User: The target is an anti-sigma regulatory factor (Ser/Thr protein kinase) from Cytophagales.

Target sequence: MIHSIRISCLKNNLCRVRKFVEGALKQHAISPIDINLMVLAVDELCANLIIHSHNCNPKEDIEVSVSRKDNQFVFEIKDESTPSFDLLSYKEPDMQEIIADKRSGGIGLILVKKIMDEIQYERSGSANICRVSKRLVP

Starting minibinder: NEEKEKDKKLSREFMKMLLKFFKELVELFKEAFKNKGLKDEEEYEYYVEIVRKHLKRMFKRFLERLDEEDRKKYMKEFEKKQEEIINQ

This is the structural model for those sequences.
């Protein structure tokens, strides 16, 4: 079962993403802590895209989808901008490299990696897809 | 009531998890500073502040489940404990 929302790249629309993800997850027997951790991780990824990849341009959109495969929840964040946020080259956090970059975007991804079990990035044609997932103990 | 007490308990549990995250990240920054991976103390303080702000935002969103009085109480406690971690 897949749920999705499409929003324009405005910071004010992040609350819509948070409510959407929370609502989709509340339909399952998931602890509130896990729900909120997953909501915050998706929120952080969307904020990075809106601010750093789309420069808060309301003419551009991102799409967030939530699905479940077995005991694993999968979130996909899709956009069609030229990547200014190169997720494919992102490594495990090396604090020295993040510090040398002097940008806050890398700090956010450290938090996402501590929350989520898997992070995958891909480009399909003009579409950029960030896929994160968390496995829940039943 | 029981629902309000459950939300308070969850908020305390979430605060503990975020403070553990914060402590782990601060320790990584301290290690980078000791290994001369940071230019100076101002750069160290800059990255600590960025993480502190991110975790405050996460906690603030979680606290939306509480009334205003409890939100202020837990946020003040969270900020105090973050400061304690920074000063250790």

Model: Every effect here comes from comparing predicted interfaces, so structures and outcomes alike are computed, not measured.

User: The binder's F62 rests against target I33 and N36. How does F62V alter recognition of the target?

Model: Predicted recognition is essentially unchanged, so the starting design remains the incumbent. Valine only grazes target L40, suggesting that the ring's contacts are dispensable.

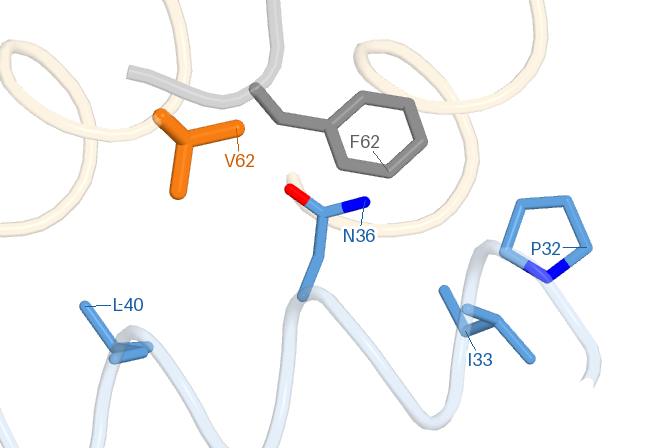
F62V, with the old side chain gray, the new one orange, and target P32, I33, N36 and L40 blue. Here and below, any dashes link polar atoms that lie close in one sampled model; a bond that most other predictions lack is treated as absent in the text.

User: Binder G37, in a loop, brushes target Q96 and I99, while binder R57 brushes target E44. Does G37F/R57Y impair binding?

Model: Yes, predicted binding is impaired, and no reliable pose emerges. The loop may need glycine's flexibility, but either swap could be responsible.

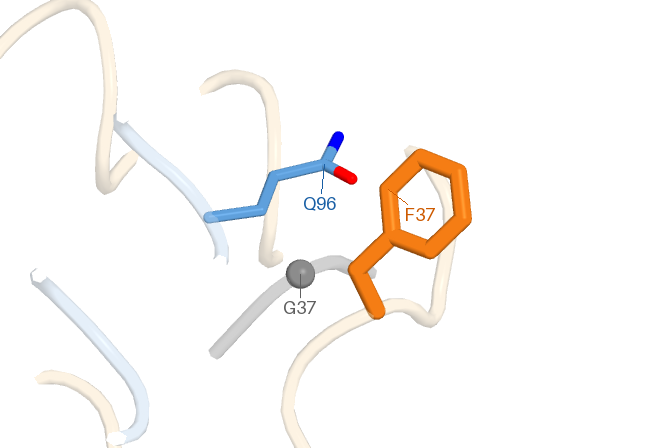
G37F beside target Q96.

User: I only have budget for candidates that improve binding. Does E24I, which removes a salt bridge to target K114, qualify?

Model: It doesn't; predicted binding goes down. The binder's placement becomes uncertain, plausibly because isoleucine cannot pair with the lysine's charge.

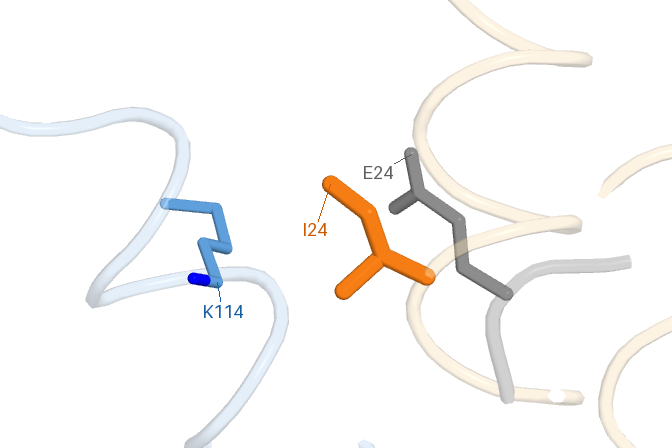
E24I beside target K114.

User: Binder F14 lies against target I33, L37 and L40, and binder F21 against target K114. How does F14L/F21R alter recognition?

Model: Modelled recognition worsens sharply, with no dependable pose. Leucine probably covers less of the hydrophobic patch, and arginine may repel the lysine, though their effects cannot be separated.

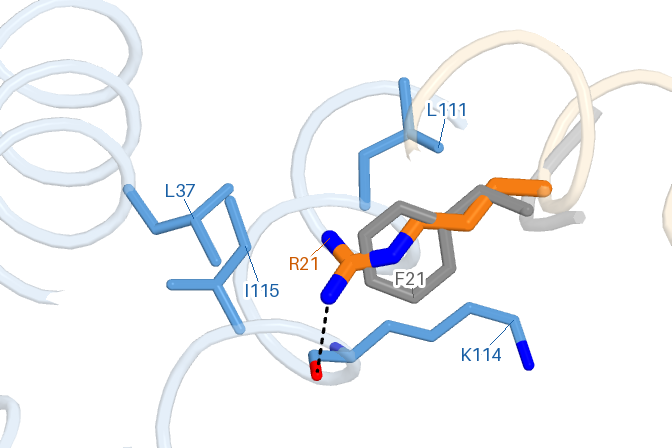
F21R with target L37, L111, K114 and I115.

User: Binder R61 pairs with target D43 near target R18, and binder F62 contacts target I33 and N36. Does R61E/F62P impair binding?

Model: Yes, binding is expected to suffer, and the binder cannot be placed reliably. Proline may disrupt its second helix, while glutamate may repel target D43.

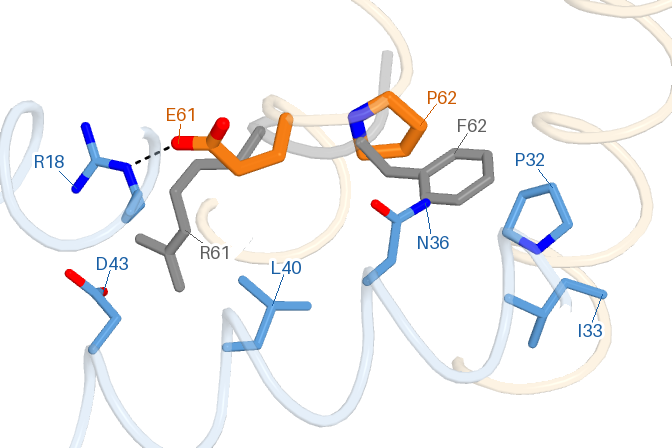
R61E/F62P with target R18, P32, I33, N36, L40 and D43.

User: Binder F29, in the first helix, touches target M95, I99 and I107. Does F29V earn a place in my budget?

Model: It does; predicted binding rises greatly, making this the incumbent. Valine keeps target M95 and I99. Binder L25, A32 and F33 now reach target L111, Q96 and I99 respectively, while binder L38 leaves target I99. The smaller side chain probably lets the helix settle closer.

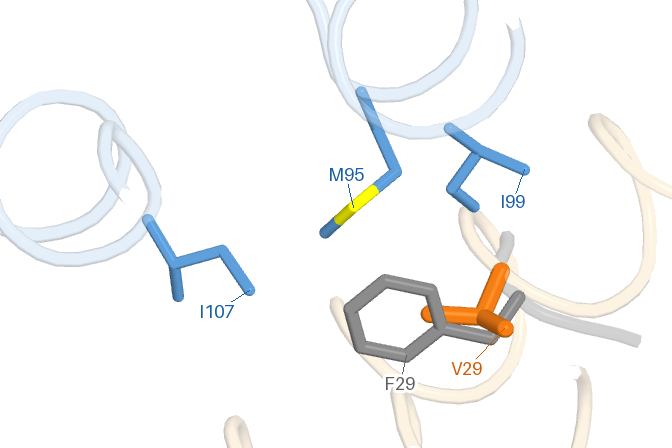
F29V with target M95, I99 and I107.

User: In that incumbent, F14 covers target I33, N36, L37 and L40. Binder Y47 touches target I99 and R103, hydrogen bonding to the latter's backbone. How does F14W/Y47D alter recognition?

Model: Predicted recognition worsens. Tryptophan keeps only target N36 and L40, and aspartate scarcely reaches target I99 and K102. Lost packing at either site, or the missing hydrogen bond, could explain it.

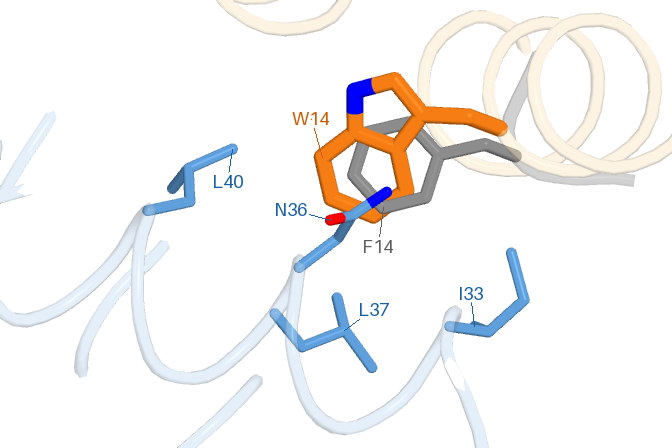
F14W with target I33, N36, L37 and L40.

User: Binder L28 leans on target M95. Does L28F impair binding?

Model: Yes, computed binding weakens. Phenylalanine still meets target M95, but binder V29 loses target I99, and binder R57 loses a salt bridge to target E44. The extra bulk may shift how the binder sits.

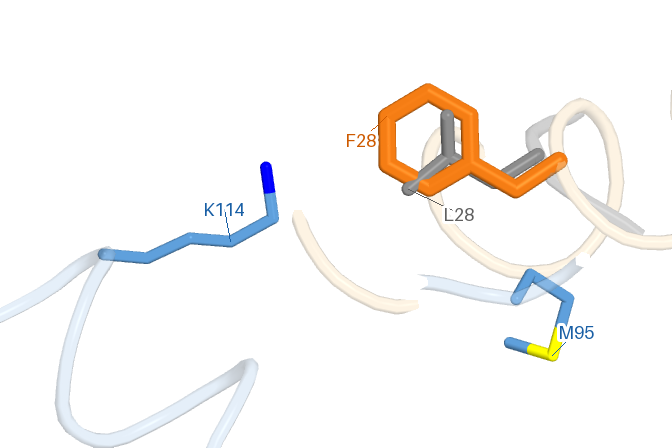
L28F with target M95 and K114.

User: Binder Y46 skims target S104, and binder H54 contacts target L111. Does Y46H/H54R qualify for my budget?

Model: It doesn't; predicted binding falls. Binder H46 makes no lasting contact. The arginine pairs with target E44, but packing against target I99, R103 and K114 thins elsewhere, perhaps outweighing that gain.

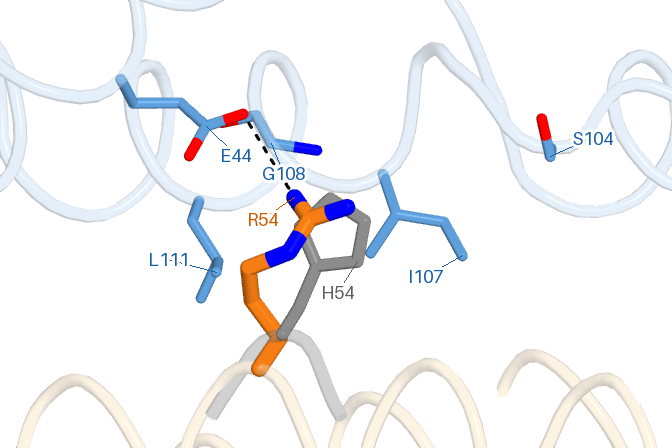
H54R with target E44, S104, I107, G108 and L111.

User: Binder F33 touches target I99, while binder R61 lies against target R18 and pairs with target D43. How does F33L/R61A alter recognition?

Model: Modelled recognition is about the same, so the incumbent stays. Leucine keeps target I99, and alanine still touches target R18. Binder R57 takes over the salt bridge to target D43, which may compensate.

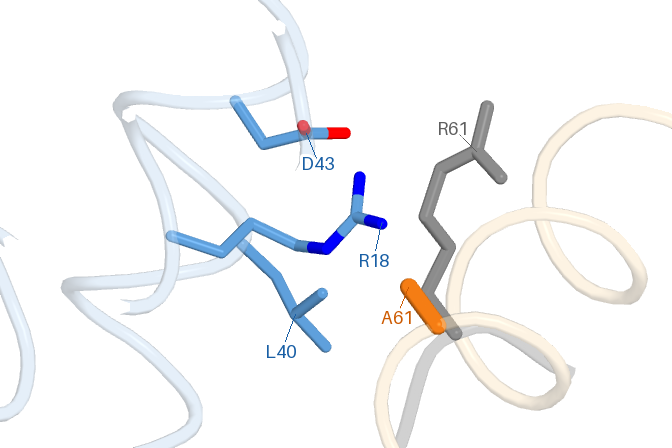
R61A with target R18, L40 and D43.

User: Binder A32 sits against target Q96. Does A32R impair binding?

Model: Yes, predicted binding is severely impaired. Arginine reaches target Q96 and A100, but binder V29 loses target M95 and binder F33 loses target I99. Despite new contacts elsewhere, the long side chain seems to pry this hydrophobic patch apart.

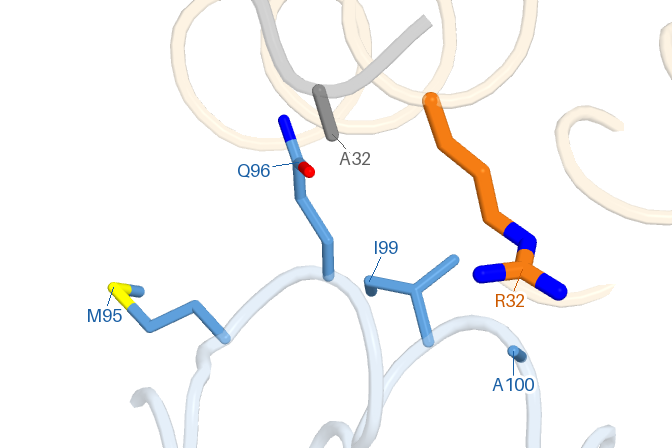
A32R with target M95, Q96, I99 and A100.

User: F33I/R61N again replaces the ring touching target I99 and the arginine contacting target R18 and D43. Is this candidate worth funding?

Model: It isn't; predicted binding is flat. Isoleucine retains target I99, while asparagine touches target R18 and hydrogen bonds to target D43. Both appear to be adequate substitutes.

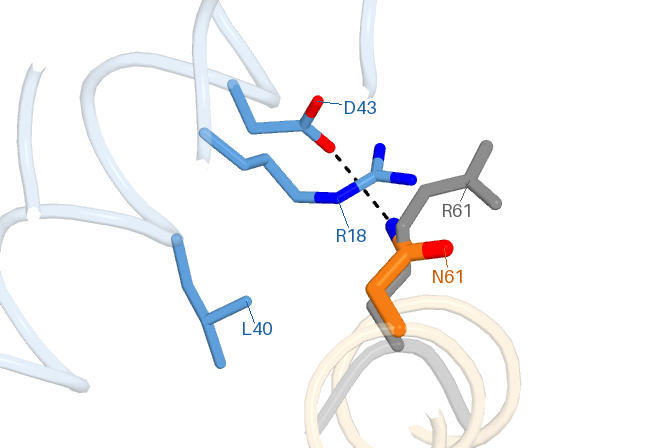
R61N with target R18, L40 and D43.

User: Binder F21 now contacts target L37, K114 and I115, and binder L28 meets target M95. How does F21A/L28K alter recognition?

Model: Recognition is predicted to worsen. Alanine merely grazes target L111, while lysine keeps target M95. Removing the ring probably leaves a gap, and positive charge near target K114 may add to the cost.

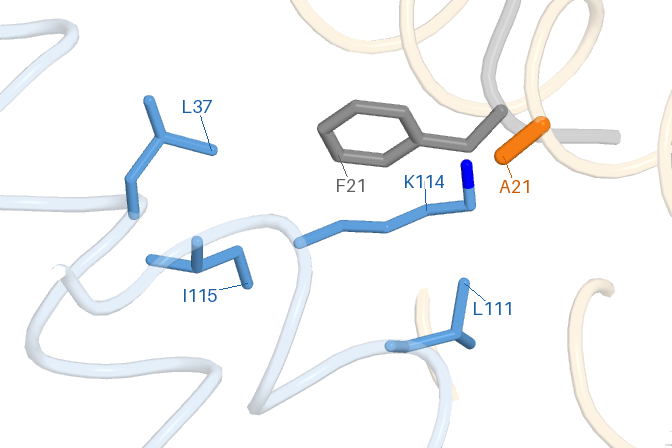
F21A with target L37, L111, K114 and I115.

User: Binder L25 nestles against target I110, L111 and K114, next to binder L28 on target M95. Does L25M/L28E impair binding?

Model: No, it improves predicted binding, and both swaps join F29V in the incumbent. Methionine keeps leucine's partners and adds target M95. Glutamate still touches that residue and forms a salt bridge with target K114. Flexible packing and complementary charge may both contribute.

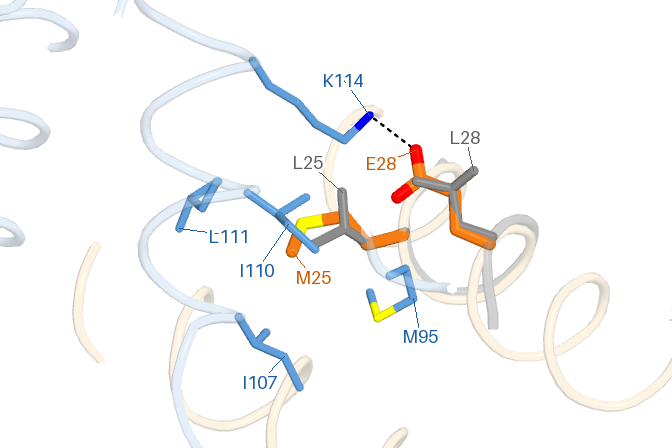
L25M/L28E with target M95, I107, I110, L111 and K114.

User: Binder F14 spans target I33, N36, L37 and L40, and binder R65 hydrogen bonds to target N36. Does F14Y/R65M make my budget?

Model: It doesn't; computed binding drops. Tyrosine gains a hydrogen bond to target N36 but loses target L40, and methionine finds no steady partner. The new bond apparently cannot offset the losses.

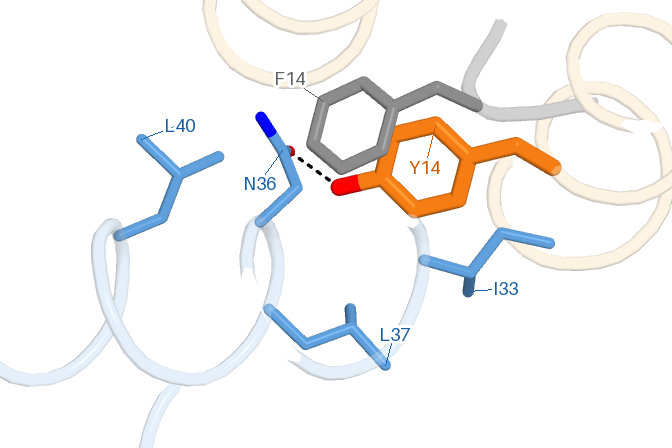
F14Y with target I33, N36, L37 and L40.

User: Binder M58 contacts target L40, L111 and I115, and binder R61 now rests on target R18 and L40. How does M58Q/R61K alter recognition?

Model: Predicted recognition improves, and this becomes the incumbent. Glutamine keeps target L40 and hydrogen bonds to target D43 and E44. Lysine pairs with target D43, though it remains near the positive target R18. Together they probably suit this acidic patch better.

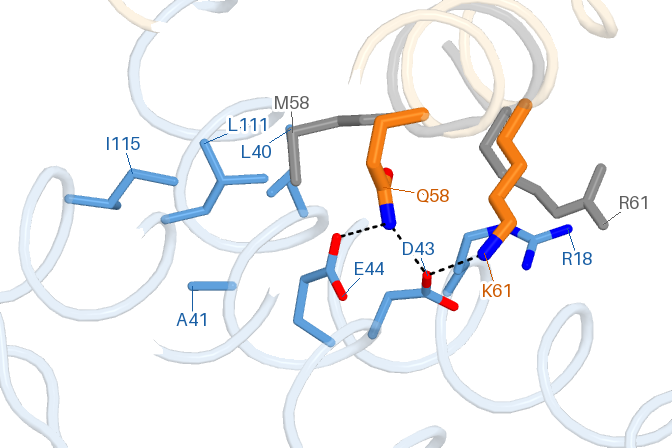
M58Q/R61K with target R18, L40, A41, D43, E44, L111 and I115.

User: Which candidate is best overall?

Model: The one carrying L25M/L28E/F29V/M58Q/R61K. Its interface is confidently modelled, and it is predicted to bind far better than the start.

Its sequence: NEEKEKDKKLSREFMKMLLKFFKEMVEEVKEAFKNKGLKDEEEYEYYVEIVRKHLKRQFKKFLERLDEEDRKKYMKEFEKKQEEIINQ

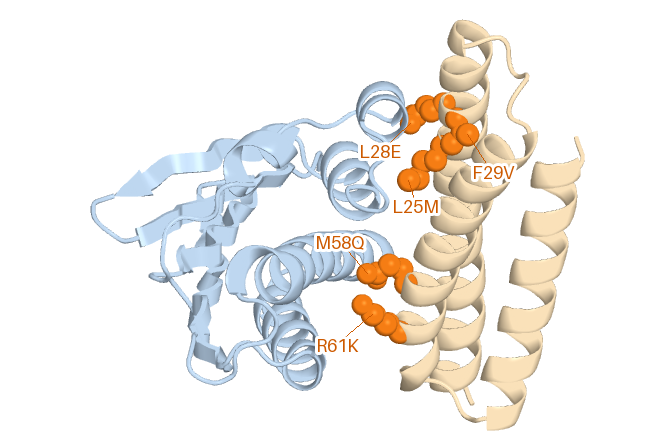
The final complex, with the target pale blue, the binder pale orange and the changed side chains as orange spheres.

User: What does this target want from a binder?

Model: The predictions favor closely fitted hydrophobic packing, bordered by matching charges. On the binder's first helix, that means keeping F14 against target I33, L37 and L40, and F21 against target L37, L111 and I115, with flexible M25 alongside. Small V29 and A32 suit the surface around target M95, Q96 and I99, with F29V the clearest single gain. Acidic binder E24 and E28 complement target K114.

On the second helix, they favor keeping Y47 against target I99 and the backbone of target R103. Polar binder H54, Q58 and K61 meet target D43 and E44, and binder R65 reaches target E22 and N36. Binder positions 33, 61 and 62 tolerate some smaller side chains.

The predictions argue against bulk at binder positions 29 and 32, a ring at 28, and losing the acid at 24. Replacing binder F14, F21, G37, Y47 or H54, or putting proline in the second helix, also looks unfavorable, though that evidence comes only from paired swaps.